Side-chain variants of a minibinder against YerC/YecD

The target was the TrpR-like protein YerC/YecD, possibly represented here by a single domain. The binding site was a mostly helical surface bearing basic side chains, tyrosines and a patch of small residues.

Target sequence: MSVNEKLRSAQHDELFSGILQLQTVEECYAFFEDICTVNELKALSQRLQVAKMLRAGDSYETIVEETGASTATISRVKRCLVYGADGYTLVLDRLAETKDS

Starting binder, 88 residues: SFMKKIKEKLKKILDRFVAKDPKFKALEEKVMKKAEEFLAAGNENADQFLIFAFEEAFEFRKEHPELKELTDKLFDEIEALIEYAESQ

Predicted complex (target, then binder):
Amino acid sequence: MSVNEKLRSAQHDELFSGILQLQTVEECYAFFEDICTVNELKALSQRLQVAKMLRAGDSYETIVEETGASTATISRVKRCLVYGADGYTLVLDRLAETKDS
Amino acid sequence: SFMKKIKEKLKKILDRFVAKDPKFKALEEKVMKKAEEFLAAGNENADQFLIFAFEEAFEFRKEHPELKELTDKLFDEIEALIEYAESQ
Repeated sequence: MSVNEKLRSAQHDELFSGILQLQTVEECYAFFEDICTVNELKALSQRLQVAKMLRAGDSYETIVEETGASTATISRVKRCLVYGADGYTLVLDRLAETKDS
Repeated sequence: SFMKKIKEKLKKILDRFVAKDPKFKALEEKVMKKAEEFLAAGNENADQFLIFAFEEAFEFRKEHPELKELTDKLFDEIEALIEYAESQ
């Protein structure tokens, strides 16, 4: 397990347990519209797309053009992909498996 | 030049890590050689240089997994420098 101990809290556990109750994209829109600002949701979506493009071997230039992400954002996502908790990999692998079926 | 300023800031960062563990010297030399190549070519793309430096630090960590704690701190500092360069 590579979860950062400093991030563990009862409040974070409750948030993640709540997220696990979401069953459809429509339910995700409803919850995240309530809990996020538009910019926060855009930033989360952007980071996921950056991670996907980095795994596909796209250049930083292409990623900036496609996503609008800053070089700093792309670099931080790259660090997470290589040395993070494997959360991007977990989600992206499952998304790719669903698309194949 | 801005590229020279970025090189100097990164060298100061890397000098501190070399002082903590001399294995970082090889990383410092490779990164500084690239910075000199940028300067000699008149290449002012500090972002491209810092991306190279960051990725070399990733390879260094792969070669020296026992230095996990120090390389995590080095990654933090290089990220901050990337953020600094973009804000200019």

The site comprised target Tyr60, Thr71, Ala72, Ser75, Arg76, Lys78, Arg79 and Tyr83 in helices, and Ser70 in a loop. The binder faced it with helix 3, which included positions 47 to 62, and helix 4, which included positions 72 to 86. All structures and binding outcomes here were computed, and none was measured. Each trial was compared with the working design, the best sequence up to that point.

Trial 1 combined Glu55Lys and Ile82Val. Binder Glu55 had formed a salt bridge with target Lys78, and Ile82 had rested against target Thr71 and Ala72. Predicted affinity decreased sharply. The variant could not be placed reliably on the target, so its contacts were unknown. Repulsion between lysines and poorer packing by the smaller valine were both plausible causes.

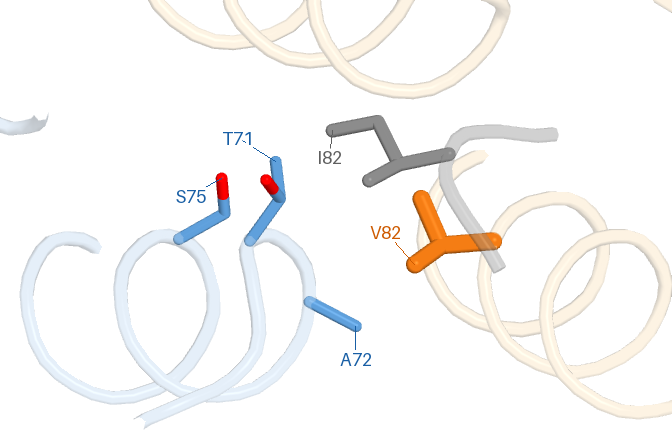
Ile82Val, with the old side chain in gray, the new one in orange, and target Thr71, Ala72 and Ser75 in blue. In every panel, a dashed line is a polar contact in that particular model; some don't hold up in repeat predictions, and the text doesn't count them.

Trial 2 made Glu79Tyr and Glu86Asp. Binder Glu79 had touched target Arg76 and formed a salt bridge with Arg79. Binder Glu86 had lain against target Ser70, Thr71 and Ala72, hydrogen bonding to the Thr71 side chain and the backbone of Thr71 and Ala72. The pair was computed to be strongly unfavorable, and no dependable complex emerged. Tyrosine removed a complementary charge, while aspartate may have been too short for those hydrogen bonds.

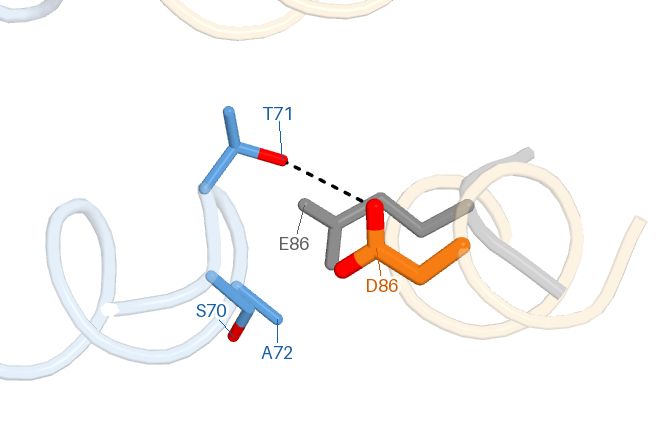
Glu86Asp beside target Ser70, Thr71 and Ala72.

Trial 3 paired Phe58Tyr with Glu86Asp, again altering the contact around target Thr71. Binder Phe58 had lain among target Lys78, Arg79, Val82 and Tyr83, its backbone hydrogen bonded to Tyr83. The modelled interaction got much weaker, with no clear binding arrangement. Either the added hydroxyl or the shortened acid could have been responsible.

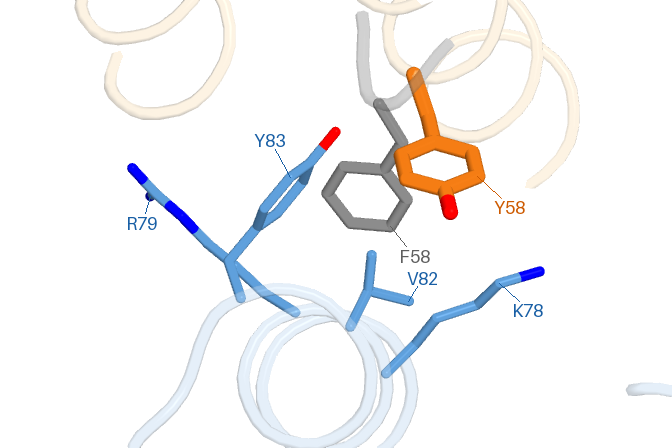
Phe58Tyr among target Lys78, Arg79, Val82 and Tyr83.

In trial 4, Arg61Tyr replaced a residue lying against target Tyr83, and Glu86Tyr replaced the hydrogen-bond partner of target Thr71 and Ala72. This was predicted to be highly deleterious, and the binder's position became uncertain. A bulky ring probably could not mimic the carboxylate, though the lost arginine may also have mattered.

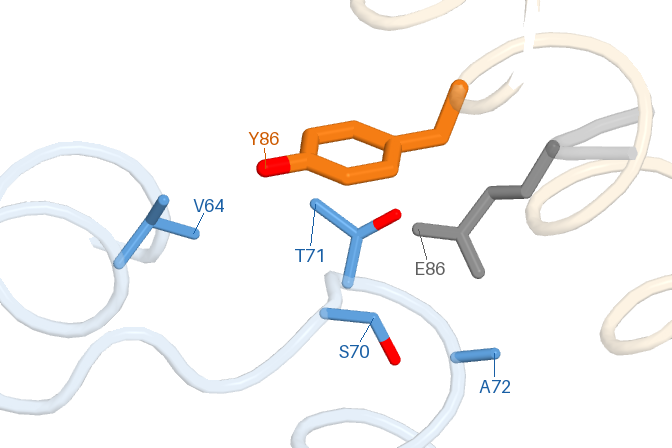
Glu86Tyr near target Val64, Ser70, Thr71 and Ala72.

Trial 5 introduced Phe58Lys and Asp76Arg. The phenyl ring had contacted target Lys78, Arg79, Val82 and Tyr83, and the aspartate had paired with Arg79. The mutations were expected to reduce affinity greatly. No trustworthy contacts were obtained, but both put positive charge beside basic target residues, which suggested repulsion.

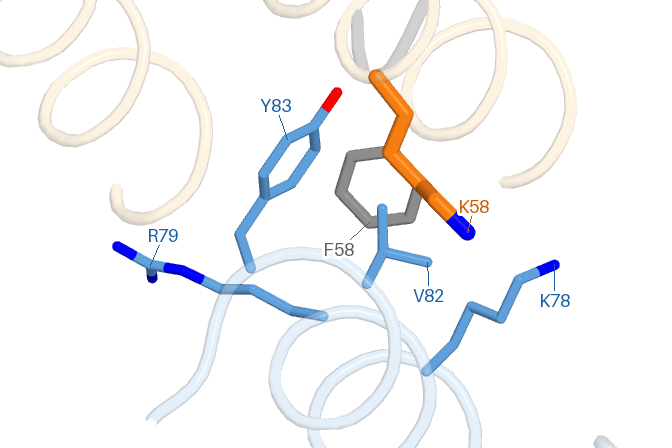
Phe58Lys, superimposed on the earlier design's pose, with target Lys78, Arg79, Val82 and Tyr83.

Trial 6 shortened two side chains through Ile51Val and Glu79Asp. The isoleucine had touched target Tyr60 and Thr71, and the glutamate target Arg76 and Arg79. Predicted affinity decreased, and the complex was poorly defined. Both mutations preserved chemical character, so reach probably mattered at one or both positions.

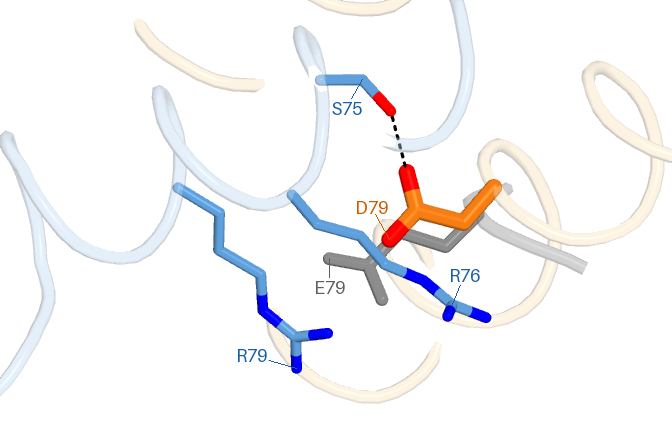
Glu79Asp with target Ser75, Arg76 and Arg79.

Trial 7 tested Phe75Gln alone, at a ring that had leaned on target Arg79 and Tyr83. The modelled interaction got far weaker, leaving no credible placement. Flexible, polar glutamine likely lacked the broad surface needed to support those residues or the binder's own helices.

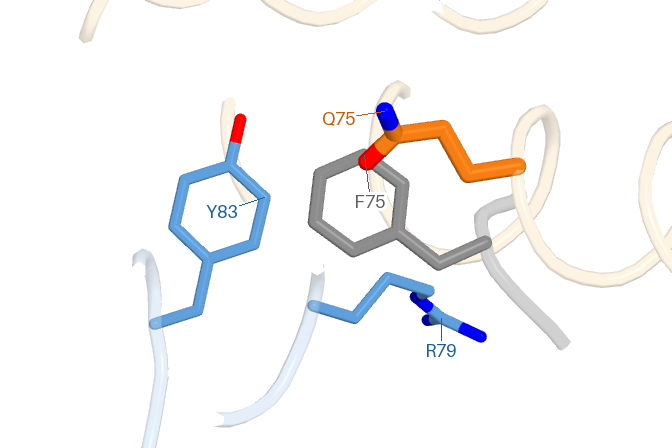
Phe75Gln next to target Arg79 and Tyr83.

Trial 8 made Arg61Ile, changing another neighbor of target Tyr83. It was computed to be unfavorable, and the new contacts could not be established. A short, branched side chain may have failed to reach the tyrosine. The starting sequence remained the working design.

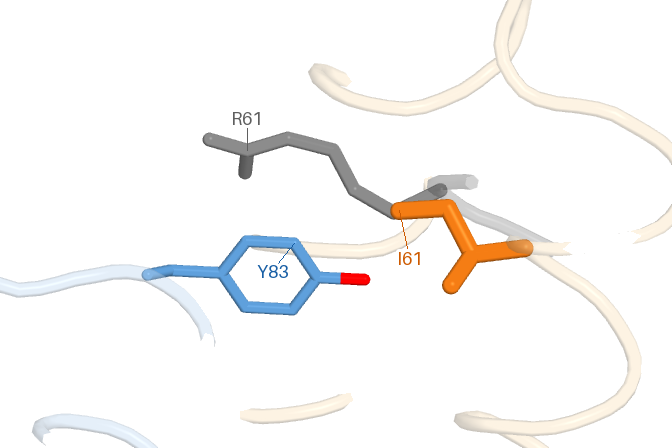
Arg61Ile beside target Tyr83.

Trial 9 combined Asp47Ile and Ile82Met. Binder Asp47 had only grazed target Thr71, while Ile82 had contacted target Thr71 and Ala72. Predicted affinity increased, and both mutations entered the working design. Ile47 now sat against target Thr71, and Met82 kept the old contacts while extending to target Ser75. Fuller nonpolar coverage of this patch may have helped, though neither mutation was tested alone. Elsewhere, salt bridges appeared from binder Asp72 to target Arg79 and from binder Glu79 to target Arg76, while some contacts with target Tyr83 and a hydrogen bond to Ala72 disappeared.

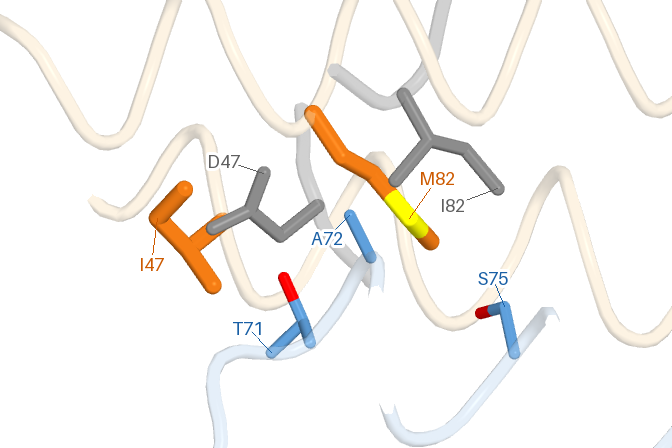
Ile82Met and Asp47Ile with target Thr71, Ala72 and Ser75.

Trial 10 made Phe58Glu and Arg61Phe. Both old residues had touched target Tyr83, and Phe58 had also met target Lys78 and Val82. The pair was predicted to be deleterious. Phe61 stayed against the tyrosine, whereas Glu58 formed a salt bridge with target Lys78 and lost the ring's other contacts. The new charge pair may not have repaid the lost packing, or the cost may have come from position 61.

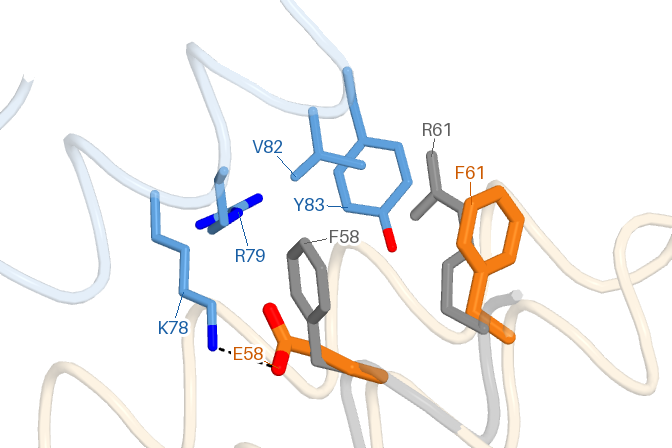
Phe58Glu and Arg61Phe with target Lys78, Arg79, Val82 and Tyr83.

In trial 11, Phe58Arg replaced that same ring, and Glu86Asp shortened the acid lying against target Ser70 and Thr71. A large decrease in predicted affinity followed, without a reliable bound structure. Arginine may have been repelled by the basic site. Every variant with Glu86Asp had fared very poorly, though always alongside another mutation.

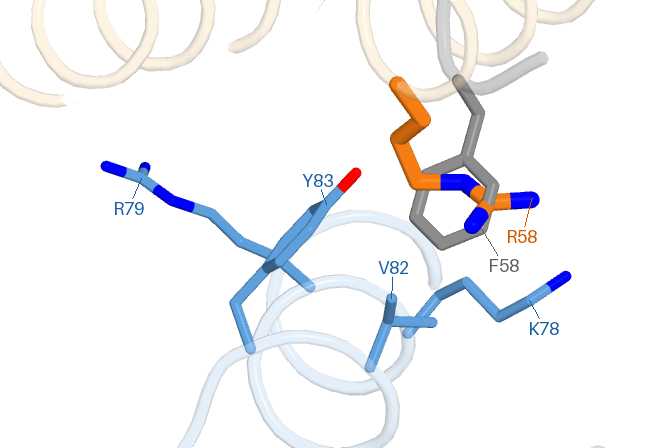
Phe58Arg near target Lys78, Arg79, Val82 and Tyr83.

Trial 12 introduced Phe54His and Lys62Arg. Binder Phe54 had rested on target Ser75 and Arg79, and Lys62 by then only brushed target Tyr83. The mutations were expected to enhance affinity, and both were carried forward. His54 retained only the Ser75 contact, and Arg62 remained peripheral. Binder Phe58 regained its backbone hydrogen bond to target Tyr83, Phe75 its packing there, and Glu86 its bond to target Ala72, while a few other packing contacts lapsed. The mutated residues' own contacts did not explain the gain, which perhaps reflected a small shift in seating.

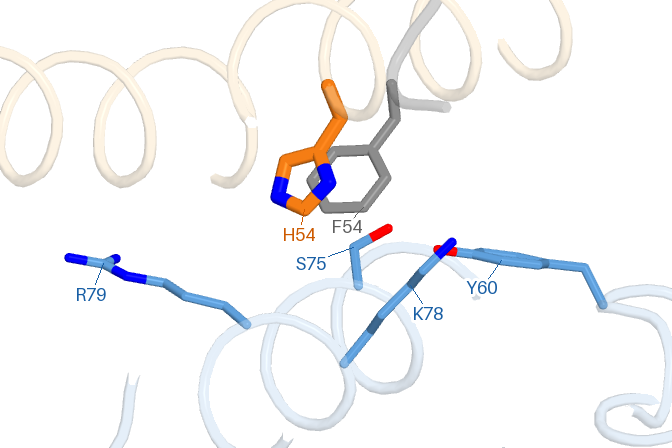
Phe54His among target Tyr60, Ser75, Lys78 and Arg79.

Trial 13 isolated Arg61Phe at the contact with target Tyr83. The modelled interaction got weaker. Phe61 still touched the tyrosine, which gained a hydrogen bond with binder Asp72 and lost the one with the Phe58 backbone. The rigid ring may have held the tyrosine in a less suitable position.

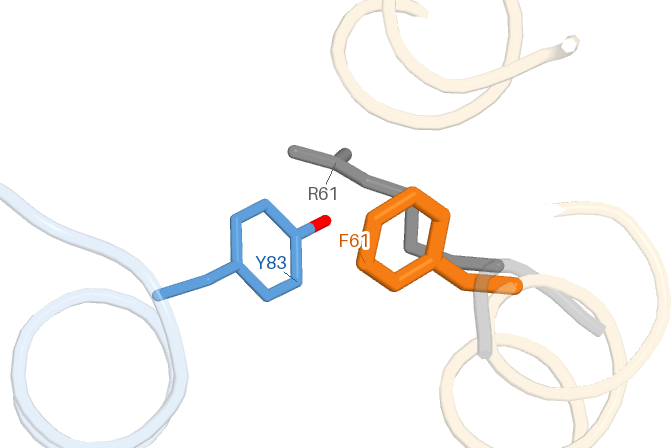
Arg61Phe beside target Tyr83.

Trial 14 tried Arg61Lys, keeping a positive charge against target Tyr83. This was computed to be unfavorable. Lysine maintained the contact, but the salt bridge from binder Asp72 to target Arg79 vanished. Together with the isoleucine and phenylalanine results, this suggested that arginine's length and flat guanidinium group mattered beyond charge or bulk.

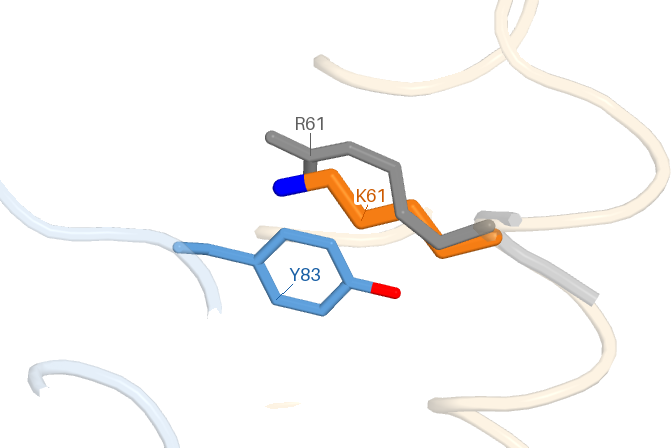
Arg61Lys beside target Tyr83.

Trial 15 paired Arg62Met with Asp76Glu. The arginine had scarcely met target Tyr83, while the aspartate had formed a salt bridge with target Arg79. Predicted affinity decreased, leaving the working design unchanged. Met62 stayed marginal, Glu76 made little contact with Arg79, and binder Asp72 lost both its bonds to that arginine. The longer acid probably disturbed this network, although methionine's share was unknown.

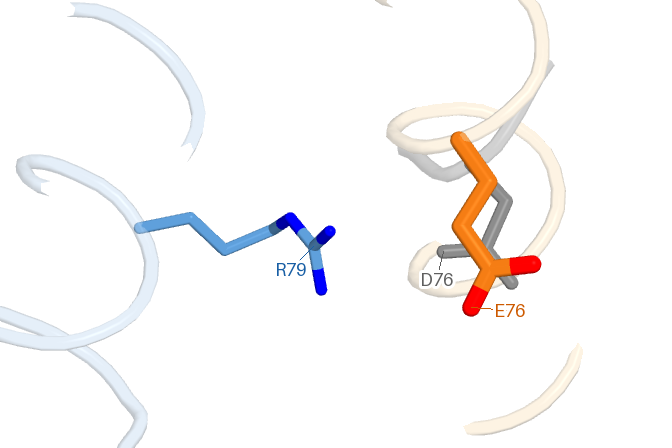
Asp76Glu next to target Arg79.

Trial 16 made Phe58Leu, where the ring had contacted target Lys78, Arg79, Val82 and Tyr83. The mutation was predicted to be beneficial and was kept. Leucine gave up Val82 but retained the other contacts and the backbone hydrogen bond to Tyr83, and the backbone of binder Arg62 also bonded to that tyrosine. A smaller nonpolar side chain may have let helix 3 settle closer without adding a polar group.

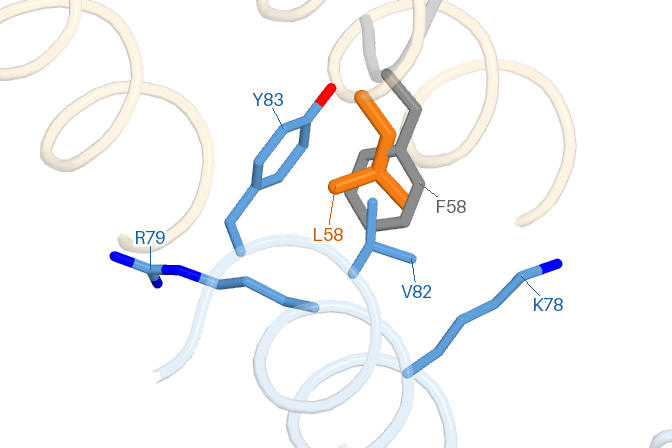
Phe58Leu among target Lys78, Arg79, Val82 and Tyr83.

The best design overall carried Asp47Ile, Phe54His, Phe58Leu, Lys62Arg and Ile82Met. Its interface was modelled with confidence, and it was computed to be far more favorable than the start.

Final sequence: SFMKKIKEKLKKILDRFVAKDPKFKALEEKVMKKAEEFLAAGNENAIQFLIFAHEEALEFRREHPELKELTDKLFDEIEALMEYAESQ

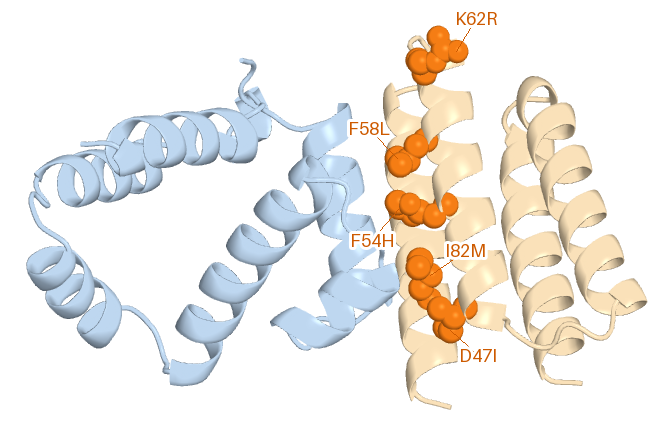
The final complex, with the target in pale blue, the binder in pale orange, and side chains that differ from the start as orange spheres.

The predictions favored a binder that met this basic site with acids of suitable length: Glu55 for target Lys78, Asp72 and Asp76 for target Arg79, Glu83 for target Arg76, and Glu79 for both arginines. Binder Glu86 supplied hydrogen bonds at target Thr71 and Ala72. Nonpolar Ile47 and Met82 covered that patch of small residues, and Ile51 met target Tyr60. Around target Tyr83, the preferred binder residues were leucine at 58, arginine at 61 and phenylalanine at 75, each supported by single mutations. His54 and Arg62 were supported only as a pair. The predictions argued against replacing Arg61 or putting glutamine at 75 and, on the less direct evidence of paired mutations, against charge at 58, positive residues in place of the interface acids, and changes in acid length at 76, 79 or 86.